Client: My target is a HEPN domain-containing protein, and my starting design is a nanobody.

Target: MPVSRDCFLDIAKDSLKNSGEQWTRNAISRSYYFMFHSVKSIIIDKAPDRDKAGNRLPFGEHKRLSEYLCSGDAAEDYSLDGPTAEKIGMKLRSAHQKRCDADYALEKKINRIDALKMVVAAEEVARDVDSLSKP

Nanobody: QVQLQESGGGLVQPGGSLRLSCAASGFDIDYFVMSWVRQAPGEGREWVSTILISLGLAYYADSVKGRFTIARDNVKNTLYLLMDSLKSDDTAVYYCARDSLYRDDYDYWGQGTQVTVSS

Here is the predicted structure of the unmutated complex.
Amino acid sequence: MPVSRDCFLDIAKDSLKNSGEQWTRNAISRSYYFMFHSVKSIIIDKAPDRDKAGNRLPFGEHKRLSEYLCSGDAAEDYSLDGPTAEKIGMKLRSAHQKRCDADYALEKKINRIDALKMVVAAEEVARDVDSLSKP
Amino acid sequence: QVQLQESGGGLVQPGGSLRLSCAASGFDIDYFVMSWVRQAPGEGREWVSTILISLGLAYYADSVKGRFTIARDNVKNTLYLLMDSLKSDDTAVYYCARDSLYRDDYDYWGQGTQVTVSS
Repeated sequence: MPVSRDCFLDIAKDSLKNSGEQWTRNAISRSYYFMFHSVKSIIIDKAPDRDKAGNRLPFGEHKRLSEYLCSGDAAEDYSLDGPTAEKIGMKLRSAHQKRCDADYALEKKINRIDALKMVVAAEEVARDVDSLSKP
Repeated sequence: QVQLQESGGGLVQPGGSLRLSCAASGFDIDYFVMSWVRQAPGEGREWVSTILISLGLAYYADSVKGRFTIARDNVKNTLYLLMDSLKSDDTAVYYCARDSLYRDDYDYWGQGTQVTVSS
């Protein structure tokens, strides 16, 4: 493993030293992946691909993870604080949408302040993850 | 319980100065994005200033640039708005608010403090 997840946040912050929407978009994308990997550090197994009734969920891995947290199921399965896990899930869900916009919605205007807020949000998720991994 | 409480408003002459305070409890402002928003009588809310404390960055509406300064004291968990060269157009109720992050809204507001600029 040649890198840690911290490198994604480092790249995001370095991108914001440059002007131009390409750097803003990159910062959003890298902040999201820092956030995603922070969550994966405590949700070690793949998020369930089936609901409690056994039906396959129509989601990719990213949405499965955020919905697993938002539903309360991750907190139950991993014995985590429910409100904190649900808060992380809602932030991950919203951040995933912003990453999709940054990566694919070439015609959408994306503001530098939104990327800066995303860095702050990613740091908050990392702190919340840390609080969940300690007794 | 998250709470925000503004103070420091008052009556001041044009050209005068005020310092508004916003005491925060239930969270550490250093880890959030904080804003000042104002509302003049009969008008909608107007964004004034935002500070991203963890990044050391501050932003201002064009109408207040060069006259207002957003700051904080992390020991007191308090946000400030330093207002200089006040004009009658600055008359409003001033709110501090915590940015929701990810949306163009705020998840917590204070009660507001009145600033009145008149001769």

How does it sit?

Consultant: Every structure and binding effect here is predicted, not measured. Numbering runs sequentially along each chain, without an antibody scheme.

The nanobody lies against a helical surface. In CDR2, L52, L55, L57 and Y59 cover a hydrophobic patch formed by target I113, L116 and V120, while S54 hydrogen-bonds to target E123. In CDR1, V33 meets target V120 and Y31 rests on target R127. In CDR3, D99 forms a salt bridge with target K117, L101 and Y102 touch target A121 and K91 respectively, and D104 lies near the target's like-charged D114.

Client: What do the mutations S54K and D99Y do together?

Consultant: They make a poorer predicted binder. S54 had its hydrogen bond to target E123 and D99 its salt bridge to target K117, but the variant cannot be placed reliably. Tyrosine cannot supply that charge pairing, though either mutation could be responsible.

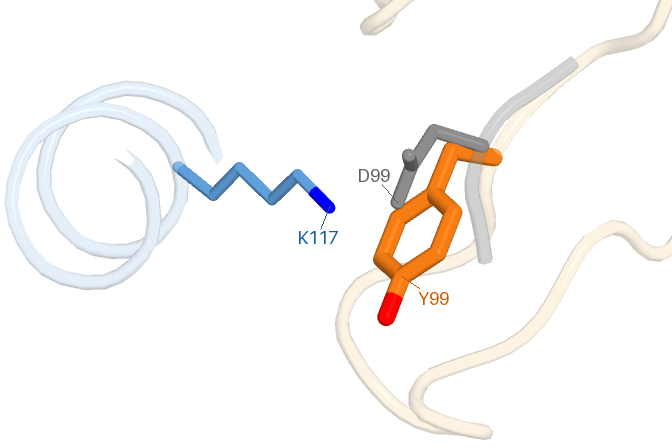
D99Y laid onto the earlier pose beside target K117, with the old side chain gray, the new one orange and the target blue. Each close-up shows one of several predicted models, with close polar atoms joined by dashes; some don't hold up in repeat predictions, and the text doesn't count them.

Client: And L55M?

Consultant: Computed binding is about level, so the start remains the incumbent, our best so far. Leucine touched target L116 and V120; methionine reaches V119 instead, apparently an even hydrophobic trade.

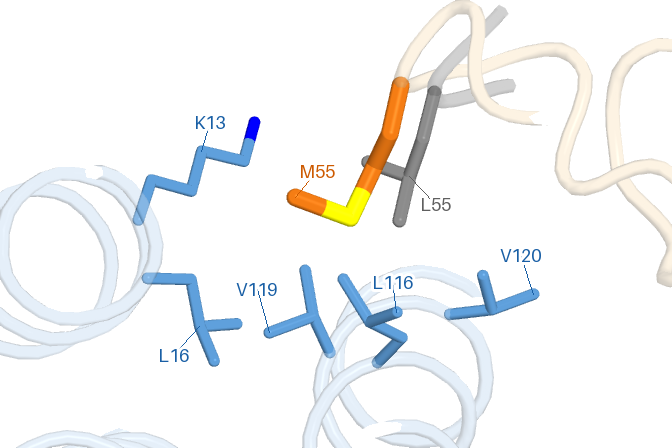
L55M near target L116, V119 and V120.

Client: What about L57I?

Consultant: That is a predicted gain, and the variant becomes the incumbent. Both side chains rest on target L116. Isoleucine's branching may fit better here, but the contacts alone do not explain it.

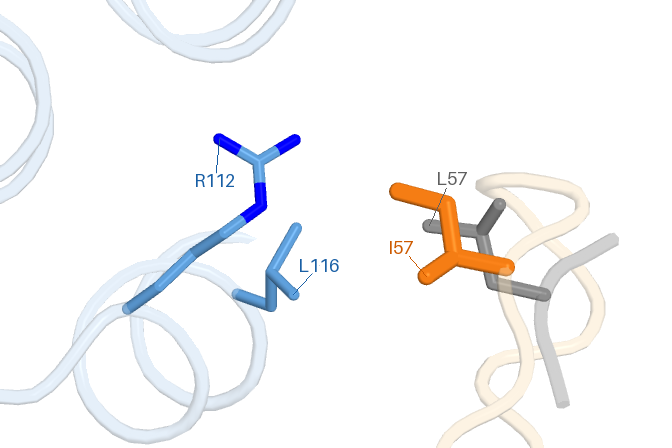
L57I beside target R112 and L116.

Client: How does Y31L with V33T fare?

Consultant: Computed binding drops sharply. These CDR1 residues lay against target R127 and V120, and their replacements leave no dependable pose. Losing the ring or putting a hydroxyl against valine might be costly; this round cannot separate them.

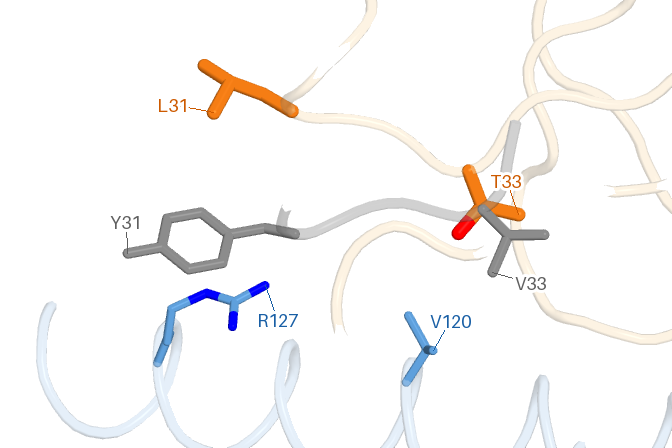
V33T and Y31L with target V120 and R127.

Client: L52I with L101R?

Consultant: The pair is expected to hurt badly. L52 covered target I113, L116 and V120, and L101 covered target V120 and A121. The new contacts are uncertain. Arginine brings charge to a nonpolar spot, but the reshaped side chain at 52 may also matter.

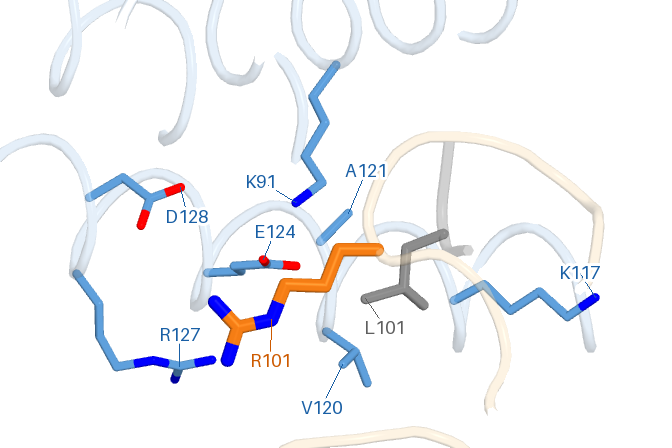
L101R laid onto the earlier pose, near target V120, A121 and E124.

Client: What happens with L55I and D99G?

Consultant: A large predicted loss. L55 touched target L116 and D99 paired with target K117; now the nanobody has no convincing placement. Glycine removes the charge and may loosen CDR3, although isoleucine could share the blame.

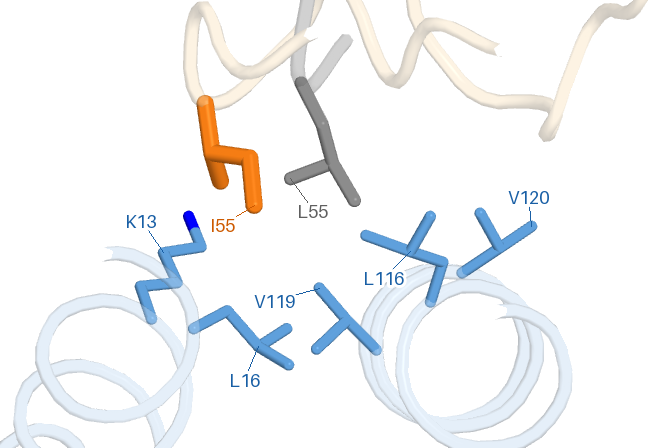
L55I among target L16, L116 and V120.

Client: And Y31K with L101R?

Consultant: This is a much poorer predicted binder. Y31 lay on target R127 and L101 on target V120 and A121, while their successors' positions are unresolved. Both add positive charge near a helix already carrying K117 and R127, which may be unfavorable, but neither is isolated.

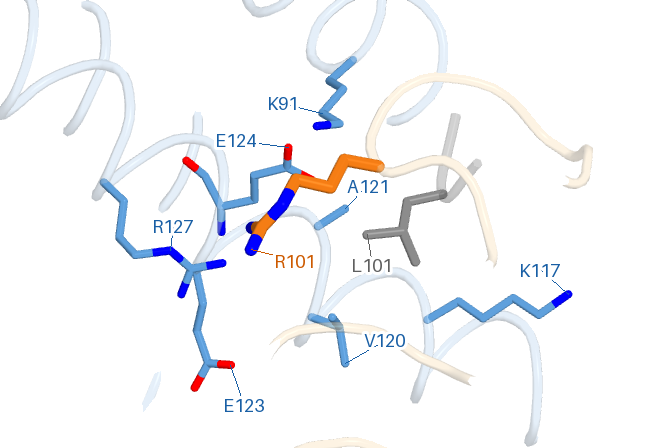
L101R overlaid on the earlier pose, with target K117, V120, A121 and R127.

Client: How about I57M with Y102F?

Consultant: Computed binding goes far down. I57 touched target L116, while Y102 met target M90 and K91 and made a backbone hydrogen bond with target S94. With no trustworthy pose for the variant, the contacts cannot say which mutation is responsible.

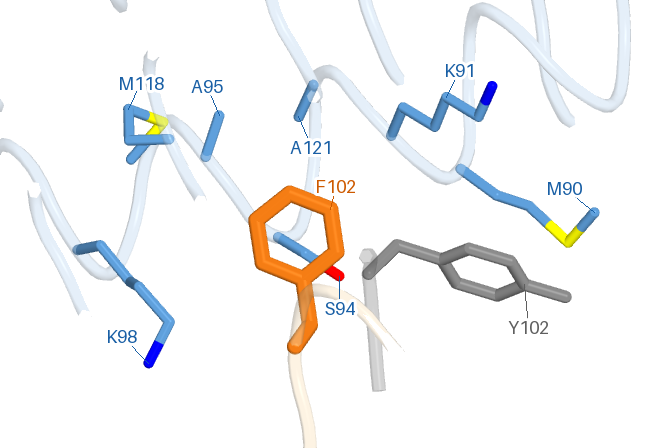
Y102F near target M90, K91 and S94.

Client: Y31D with V33W?

Consultant: Together they bring a heavy predicted loss. The original residues met target R127 and V120, and the variant's placement is unclear. One mutation removes a ring and the other adds considerable bulk, so either might disturb CDR1's fit.

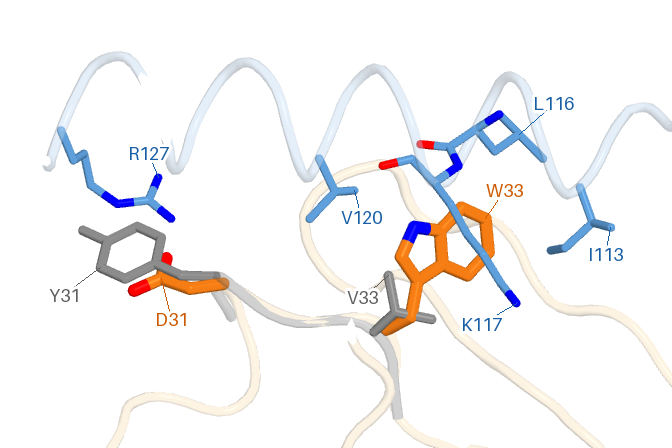
V33W and Y31D laid onto the earlier pose, near target V120 and R127.

Client: What does Y31D do alone?

Consultant: Predicted binding hardly moves, and the incumbent stays. Tyrosine rested on target R127, whereas aspartate only grazes it and E124. Elsewhere, binder T50 gains contact with target I113, and Y102 loses its hydrogen bond with target S94. The ring at 31 seems dispensable.

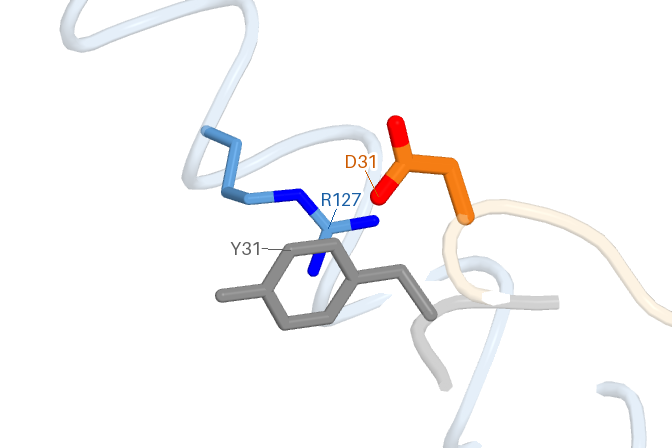
Y31D beside target R127.

Client: And V33W alone?

Consultant: It is expected to hurt, though less than the pair did. Valine sat against target V120; tryptophan yields no reliable pose, plausibly because it is too large for that space.

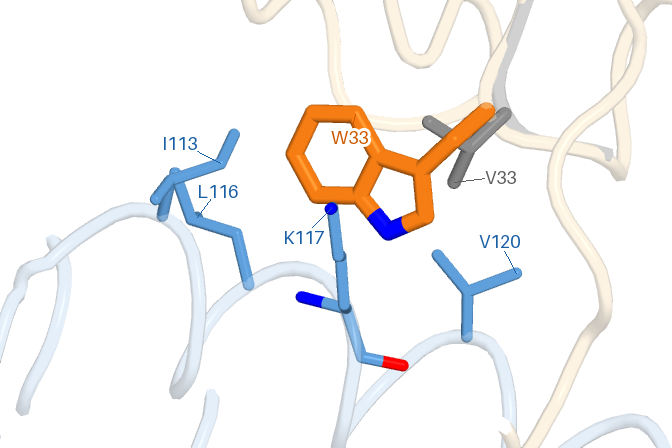
V33W overlaid on the earlier pose, among target I113, L116, K117 and V120.

Client: What about Y31R?

Consultant: Computed binding goes up, and the new incumbent carries R31 with I57. Arginine keeps tyrosine's contact with target R127 and adds a salt bridge to target E124, which probably outweighs having like charges close together. Binder V33 also picks up target K117.

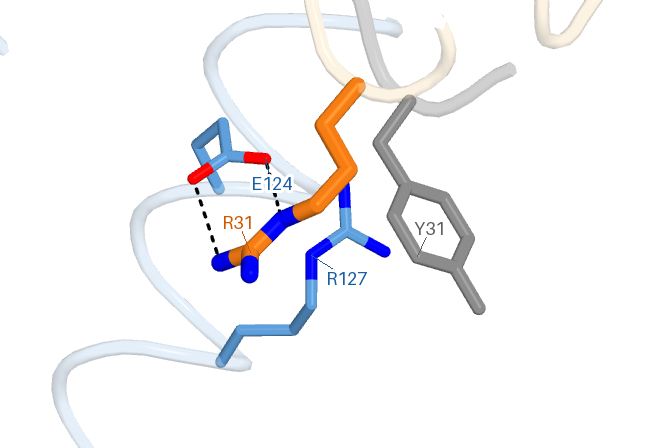
Y31R with target E124 and R127.

Client: How does I57L with Y102F fare?

Consultant: It is a far better predicted binder and becomes the incumbent. The restored leucine touches target L16 as well as L116. Phenylalanine gives up target M90 and the hydrogen bond, settling against target K91, S94, A95 and A121, where the alanines may suit a ring without a hydroxyl.

The pose shifts too. Binder W47 and T50 reach target I113, V33 trades target V120 for L116, L52 leaves target K117, and L55 leaves target L116. Since isoleucine beat leucine earlier, F102 is the tempting explanation, but it is not isolated here and fared badly alongside M57.

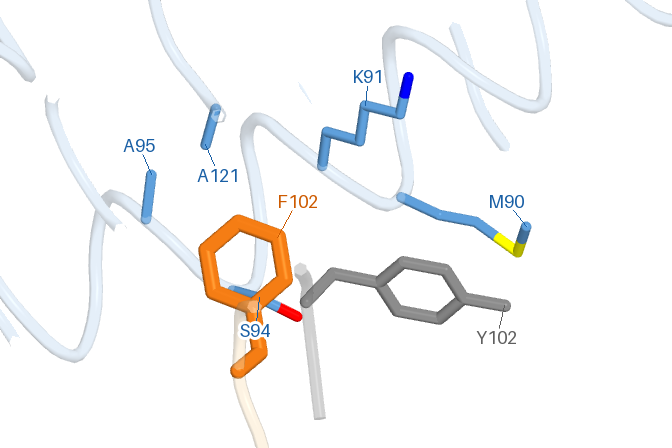
Y102F among target K91, S94, A95 and A121.

Client: And L57A?

Consultant: Computed binding falls steeply. Leucine spanned target L16 and L116, and with alanine no clear pose emerges. A methyl group is probably too short to fill that hydrophobic space.

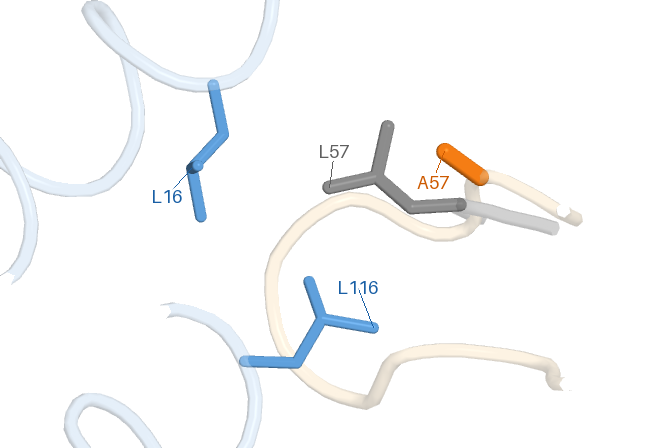
L57A laid onto the earlier pose, beside target L16 and L116.

Client: What do F32K and S100W do?

Consultant: They give a large predicted loss. F32 brushed target V120 and E124; lysine brushes only E124. S100 had a backbone hydrogen bond with target K117, whereas tryptophan finds no lasting contact. Binder D99 gains a salt bridge to target K117, and F102 gains target K98 and M118, evidently without compensating. Either mutation might distort its loop.

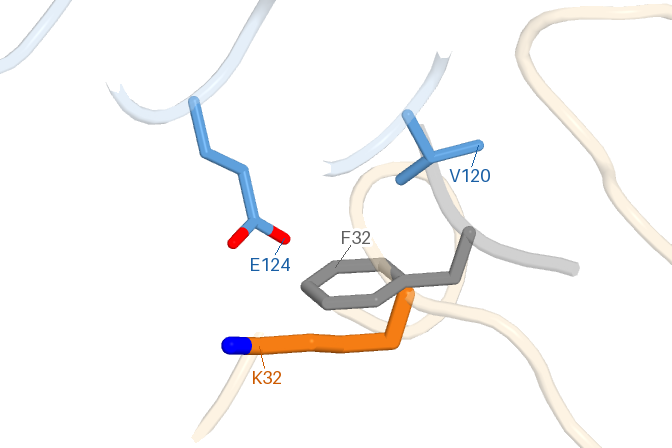
F32K near target V120 and E124.

Client: Which design ranks highest overall?

Consultant: The one differing from the start by Y31R and Y102F, with leucine back at 57. It is a far better predicted binder than the start, with a confidently modelled interface.

Sequence: QVQLQESGGGLVQPGGSLRLSCAASGFDIDRFVMSWVRQAPGEGREWVSTILISLGLAYYADSVKGRFTIARDNVKNTLYLLMDSLKSDDTAVYYCARDSLFRDDYDYWGQGTQVTVSS

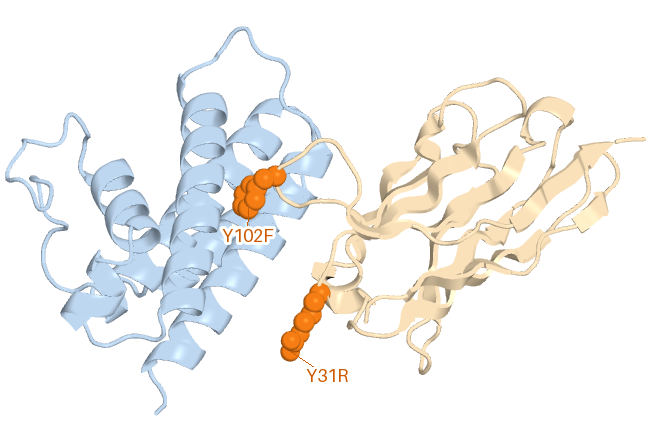
The final complex, with the target pale blue, the binder pale orange, and Y31R and Y102F as orange spheres.

Client: So what does this target want from a binder?

Consultant: The predictions favor hydrophobic cover over target I113, L116, V120 and A121, supplied by binder V33, W47, T50, L52, L57, Y59 and L101. Position 57 suits leucine or isoleucine, 33 suits compact valine, and 55 tolerates methionine. Phenylalanine at 102 is favored in company with L57.

Among polar contacts, binder D99, S100 and R103 gather around target K117, the latter two through backbone hydrogen bonds, and Y59 hydrogen-bonds to target R112. Arginine is favored at 31, although its salt bridge to target E124 is absent from the final pose.

The predictions argue against alanine at 57 and tryptophan at 33. More tentatively, since these come only from paired mutations, avoid arginine at 101, replacing D99, and combining F32K with S100W.